A minibinder for the PH domain of human FGD5

We start with an 85-residue minibinder, an acidic N-terminal loop followed by two helices, lying across the strands and loops of its target: the PH domain of human FYVE, RhoGEF and PH domain-containing protein 5.

The target sequence is: GSAISGYLSRCKRGKRHWKKLWFVIKGKVLYTYMASEDKVALESMPLLGFTIAPEKEEGSSEVGPIFHLYHKKTLFYSFKAEDTNSAQRWIEAMEDASV

The starting design is: QQAEDDDDDDDGDDSPEELRDKLEFVLLKMAINAEALQMMRRELRRAGGGDEEKREELRDYLQVFYRNFLSYRAKAARLRRRLAQ

Computed backbone of the complex, before any changes:
């Protein structure tokens, strides 16, 4: 399966707090760590069945660095990458793991 | 407690509304893992006996998702008990 890792900021649905965490996609699972050197994941979430969509920037039709993870139209997490190109790479990787 | 998302705090300060919000999210996580379990069980049946490497990979996924499901089920039960007080 696809392998990608890196820092993303994550916000839970209905919250305003962004938390910077280390993420790894391996196969169909998104692993979450406090930092890149940690060996024990905080969460090992299946991506099967999720939909991933970018957020448009305020006052613009351009896609920004924020994207959202939905399960059956219910928002689950929001992510913020370092830039739009990074966000696109993560979106593609998560879409690959979701099927 | 080094819970992944800071909402795993059991110190009893949460309002009933906060507890309900936490419970709803935990139930979603539980459902996600349950659905993933069912999908992997179907894939394991489809694999049959022909591809042992694939079957072992699927069993690894089942173990992860089942453990997650049980953990979230236990957390949901604790939150329900707190809400009943």
């Amino acid at each position: 399966g696809s392998a990608i890792s890196g820092y993303l900021s994550r916000c839970k649905r209905g919250k305003r707090h962004w938390k910077k965490l280390w993420f790894v996609i391996k196969g169909k699972v998104l692993y979450t760590y406090m930092a890149s050197e940690d060996k024990v994941a905080l969460e090992s979430m299946p991506l099967l069945g999720f939909t991933i969509a970018p957020e448009k920037e305020e006052g613009s039709s351009e896609v920004g660095p924020i994207f959202h993870l939905y399960h059956k139209k219910t928002l689950f997490y929001s992510f913020k990458a370092e830039d739009t190109n990074s966000a696109q790479r993560w979106i593609e990787a998560m879409e690959d793991a979701s099927v | 407690q080094q819970a992944e998302d800071d909402d795993d705090d059991d110190d009893g300060d949460d309002s009933p509304e906060e507890l309900r919000d936490k419970l709803e999210f935990v139930l979603l996580k539980m459902a996600i893992n349950a659905e993933a379990l069912q999908m992997m069980r179907r894939e394991l049946r489809r694999a049959g006996g022909g591809d042992e490497e694939k079957r072992e990979e699927l069993r690894d996924y089942l173990q992860v998702f089942y453990r997650n499901f049980l953990s979230y089920r236990a957390k949901a039960a604790r939150l329900r008990r707190r809400l009943a007080q």

The binder's first helix runs from the target's K12 and R13, across F76 and P46, to L48. Its second helix meets the target's K28, V29 and S44, while aspartates in its loop pair with K12. Every structure and outcome here is computed, and nothing has been measured. Each trial mutates the working design, meaning the best one so far.

Trial 1 combines F25→D and N68→S. The binder's F25 rests against the target's K12, R13, F76 and Y77, and its N68 hydrogen-bonds to S44, backbone included. By the model's reckoning, this variant is a weaker binder than the starting design. D25 forms a salt bridge with K12, while S68 only grazes S44. Losing either the aromatic packing or the hydrogen bonds could be responsible.

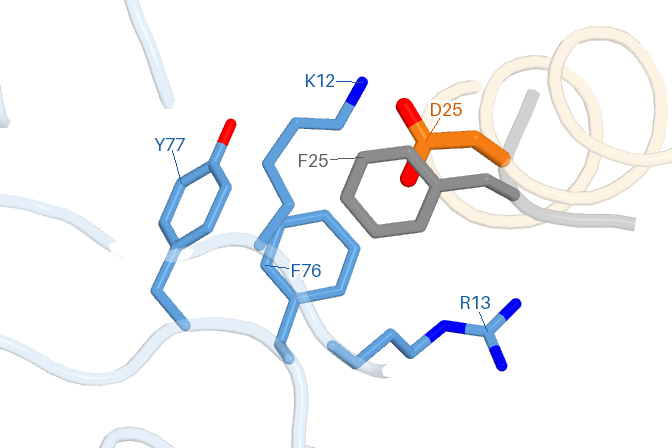
F25→D beside the target's K12, R13, F76 and Y77, with the old side chain gray, the new one orange and target residues blue. Here and below, any dashes link polar atoms that lie close in one sampled model; only those that persist from model to model count as bonds in the text.

Trial 2 is D7→P, replacing a loop aspartate that pairs with the target's K12. This is a predicted gain for binding, and P7 enters the working design. The proline touches the target's M34, the binder's D6 takes up K12, and its L28 gains the target's R13 and T74. Proline restricts the backbone, so it may favor a better loop arrangement.

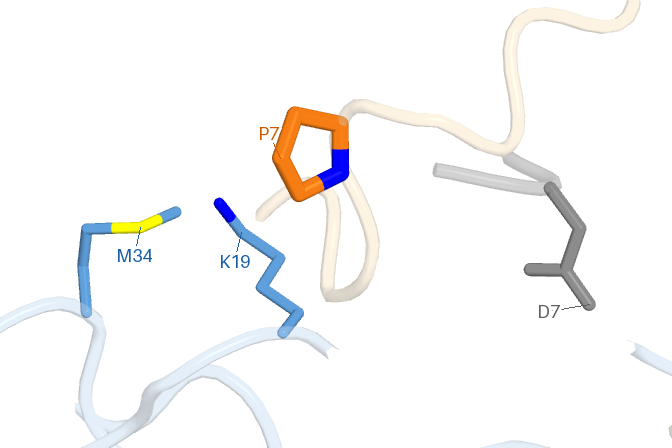
D7→P with the target's K19 and M34, the old binder superposed on the new pose.

Trial 3, I32→V, trims a first-helix side chain nestled among the target's M45, P46, F50, H71 and F76. We'd expect binding on par with the working design's, so isoleucine stays. Valine gives up only M45, and apparently still fills enough of this largely hydrophobic site.

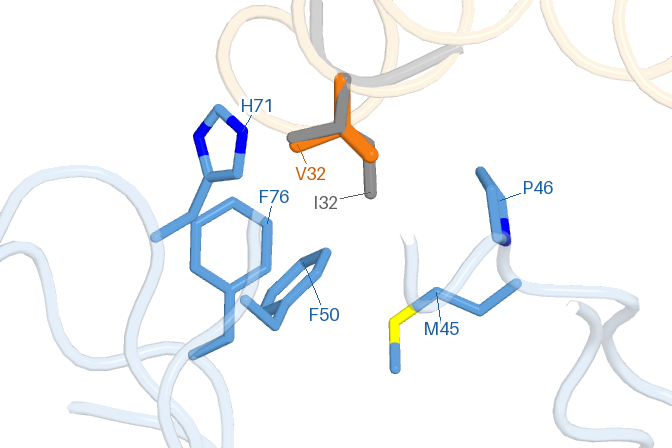
I32→V among the target's M45, P46, F50, H71 and F76.

Trial 4 tries N68→L on its own, at the residue that hydrogen-bonds to the target's S44. Compared with the working design, it produces much looser binding in the model. Leucine lies against S44 and P46, but the binder's L28 and I32 lose contacts. Similar in size to asparagine, leucine cannot hydrogen-bond, which likely leaves S44's polar groups covered and unpartnered.

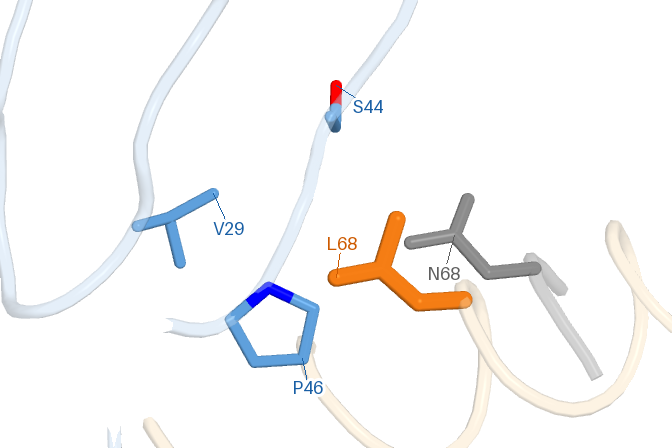
N68→L with the target's V29, S44 and P46.

Trial 5 is E4→T, where the loop glutamate just brushes the target's L42. The prediction is no change in affinity, and we keep E4. Threonine brushes L42 too, so this particular charge seems dispensable.

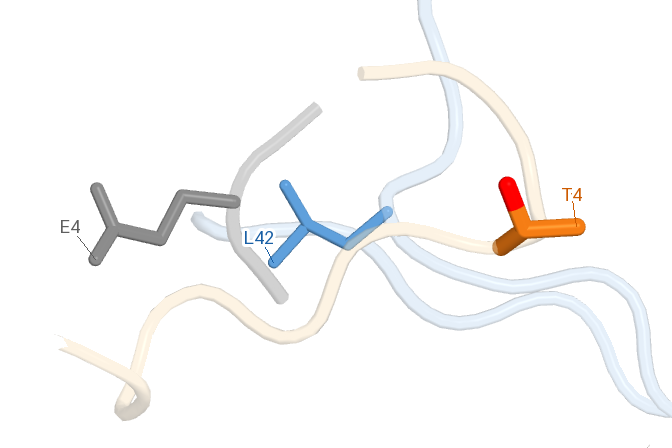
E4→T near the target's L42, with the old binder superposed.

Trial 6 pairs E4→T with D5→K; both original residues now only skim the target's L42. The model reckons this variant a weaker binder than the working design. T4 has no lasting contact, and K5 still skims L42. The binder's D6 and D9 lose their salt bridges to the target's K12, though D8 gains one, and P7 leaves M34. Since E4→T alone is neutral, suspicion falls on the lysine, which may unsettle an acidic loop facing positive charge.

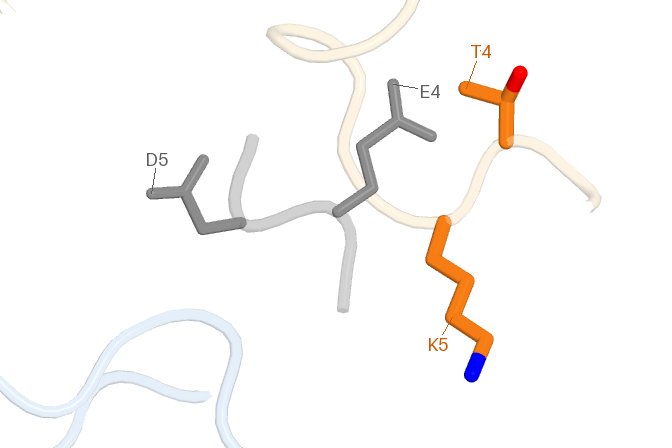
E4→T and D5→K with the old binder superposed, and no target residue near enough to draw.

Trial 7, Q2→P, changes a glutamine lightly touching the target's L42, E43 and S44. It is predicted to be binding-neutral and is not kept. Proline makes no consistent contact, suggesting those light touches contribute little.

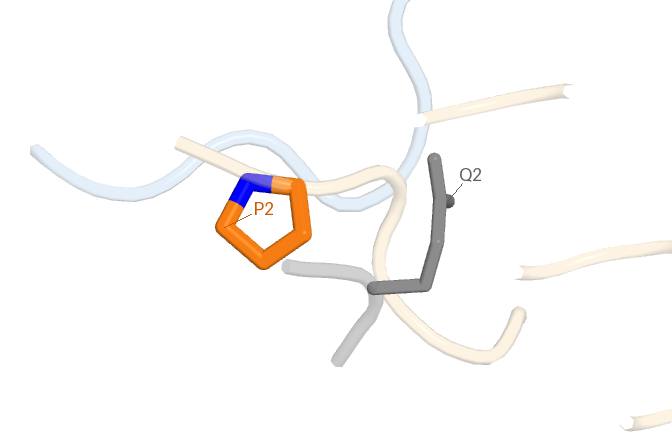
Q2→P with the old binder superposed, and no target residue near enough to draw.

Trial 8 is E35→D. This first-helix glutamate hydrogen-bonds to the target's H71 and forms a salt bridge with K72. Here we'd expect binding to match the working design's, and E35 stays. Aspartate preserves both interactions and also leans against H71, so the shorter acid seems to reach well enough.

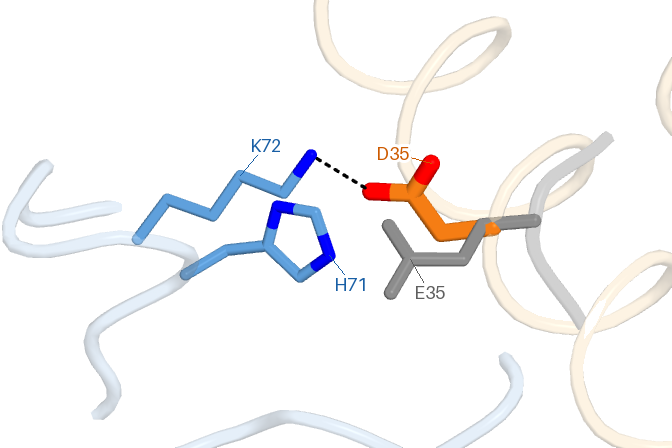
E35→D with the target's H71 and K72.

Trial 9, E35→R, reverses the charge facing the target's H71 and K72. It produces far looser predicted binding than the working design. Arginine finds no stable partner, and the binder's F25, L28 and I32 each lose some packing. Taken with the aspartate result, this suggests the site wants a negative charge, with K72 probably repelling a positive one.

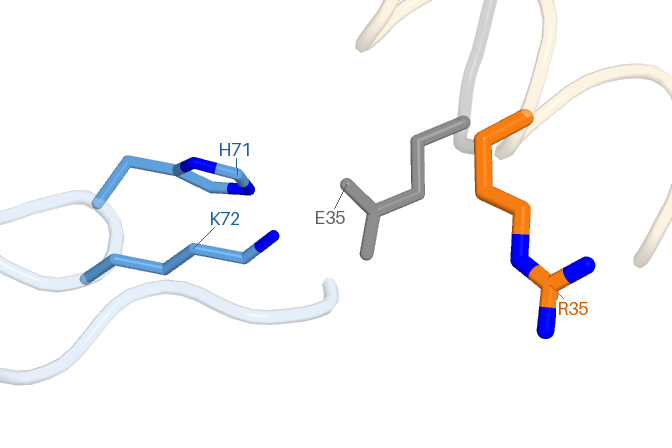
E35→R with the target's H71 and K72.

Trial 10 is E24→R. The glutamate pairs with the target's R13 in the starting design, but only grazes it in the working design. The computed result is a loss in affinity. R24 holds no contact, and although the binder's D21 picks up R13, its F25 and L28 lose packing. A positive charge near R13 plausibly disturbs this end of the helix.

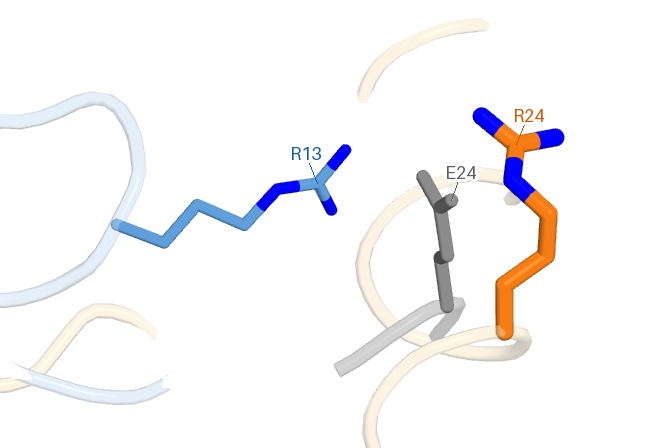
E24→R with the target's R13.

Trial 11, N33→M, alters a first-helix residue sitting against the target's P46. By the model's reckoning, the variant is a much weaker binder than the working design. Methionine still touches P46, but the pose shifts, the loop's D6 and D9 release the target's K12, and L28 leaves R13. Perhaps the longer side chain has no room here.

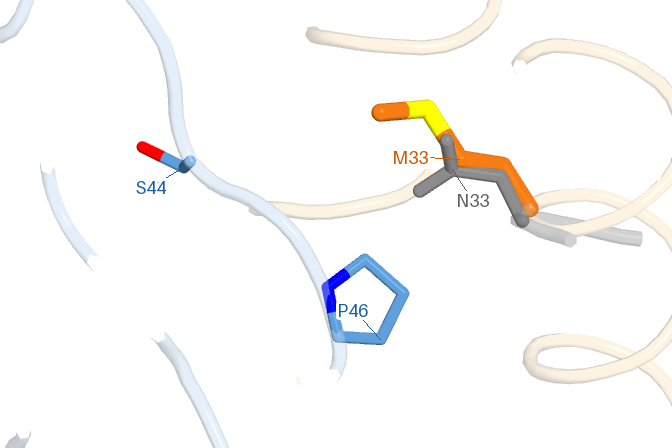
N33→M with the target's S44 and P46.

Trial 12 combines A3→L and Y61→F. The loop's A3 brushes the target's A41 and L42, while the second helix's Y61 rests on K28 and V29 and hydrogen-bonds to the K28 backbone. The pair is a predicted loss for binding. L3 skims L42 and E43; F61 contacts G27 and V29 without the hydrogen bond. The missing hydroxyl is a plausible cause, though neither mutation is tested alone.

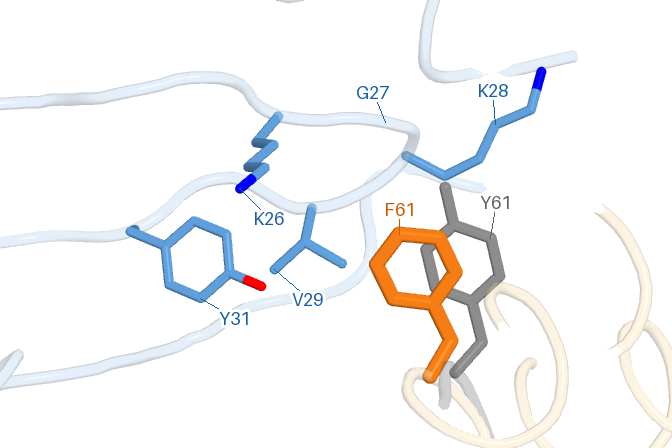
Y61→F with the target's K26, G27, K28, V29 and Y31.

Trial 13, E4→I, returns to the glutamate at the fringe of the target's L42. We'd expect binding level with the working design's, which stays unchanged. Isoleucine makes no lasting contact, and the binder's D9 loses its salt bridge to K12 at no apparent cost. Position 4 seems to ask little of its side chain.

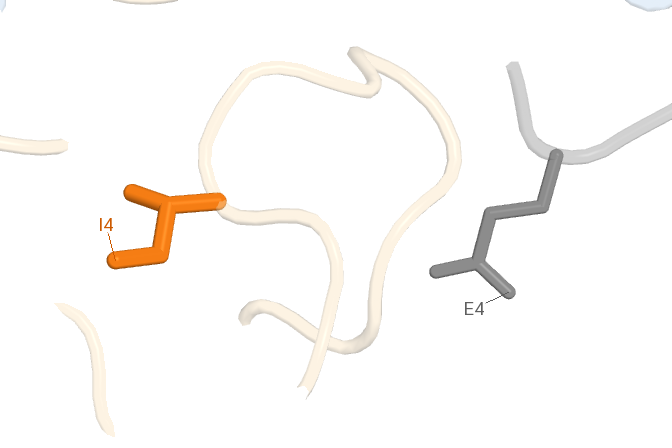
E4→I with the old binder superposed, and no target residue near enough to draw.

Trial 14 pairs Q2→R with Y61→L. Q2 skims the target's L42 through S44, and Y61 engages K28 and V29. Compared with the working design, the pair produces looser modelled binding. R2 has no regular partner, and L61 only grazes V29. Both variants lacking the tyrosine lose its hydrogen bond and fare worse, which points to Y61, although the added arginine could contribute.

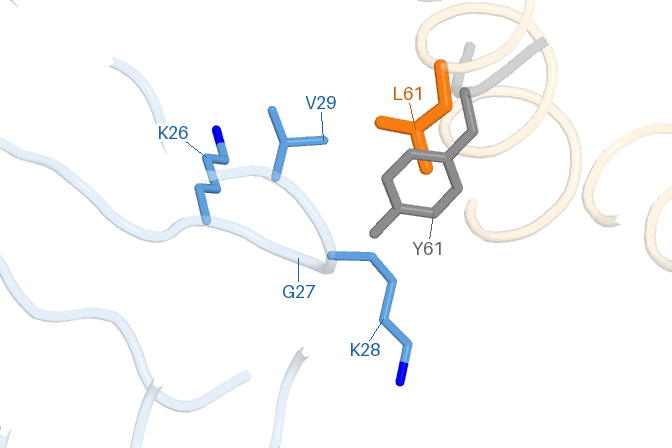
Y61→L with the target's K26, G27, K28 and V29.

Trial 15 combines K29→H and V64→L. The binder's K29 forms a salt bridge with the target's E43 and a hydrogen bond with Y77, while V64, on the second helix, scarcely reaches S44. The prediction is a gain in affinity, and both mutations join the working design. H29 gives up the salt bridge, keeps the hydrogen bond, and settles against the target's M45, F76 and Y77. L64 reaches the target's V29 and S44. Some contacts go, including the binder's P7 with M34 and Y72 with E43. Fuller packing probably outweighs these losses, but we cannot credit either mutation separately.

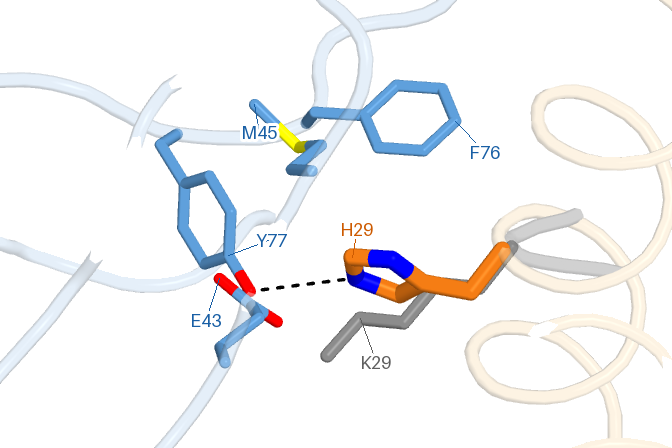
K29→H with the target's E43, M45, F76 and Y77.

Trial 16 is Q1→K, at a terminal residue with no consistent target contact. The model rates the variant as good a binder as the working design, so Q1 stays. Lysine finds no partner either, which likely explains the indifference.

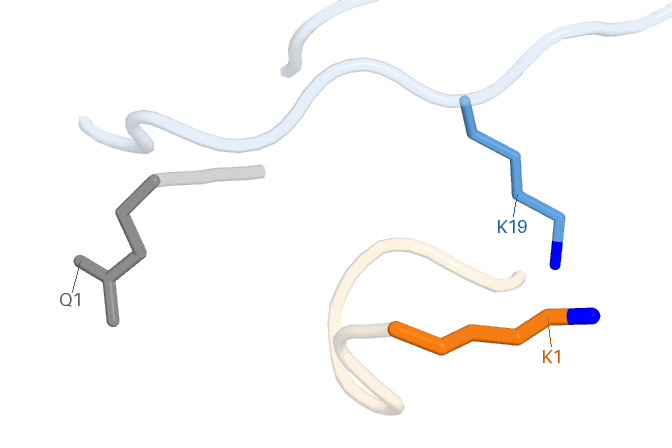
Q1→K with the target's K19, the old binder superposed on the new pose.

The best design overall comes from trial 15 and carries D7→P, K29→H and V64→L. It is predicted to bind better than the starting design, with a confidently modelled interface.

Its sequence is: QQAEDDPDDDDGDDSPEELRDKLEFVLLHMAINAEALQMMRRELRRAGGGDEEKREELRDYLQLFYRNFLSYRAKAARLRRRLAQ

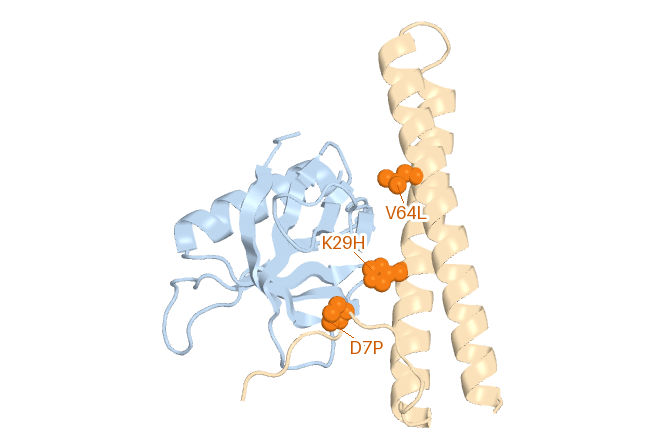
The final complex, with the target pale blue, the binder pale orange and side chains that differ from the start as orange spheres.

So what does this target want? The predictions favor close packing over its M45, P46, F50 and F76, with isoleucine or valine at binder position 32, flanked by F25 and L28. They favor H29 and L64 as a pair, and proline at 7. The binder's A36, M39 and M40 cover the target's P46 and L48, and F65 meets V29 and P46, though these positions go untested.

Around that core, the predictions favor specific polar partners: an acid at binder position 35 for the target's K72, asparagine at 68 for S44, and probably tyrosine at 61 for the K28 backbone. Binder positions 1, 2 and 4 tolerate the single changes tried. The things to avoid are positive charge at 35, 24 and probably 5, a long side chain like methionine at 33, and trading the hydrogen bonds at 68 for hydrophobic contact.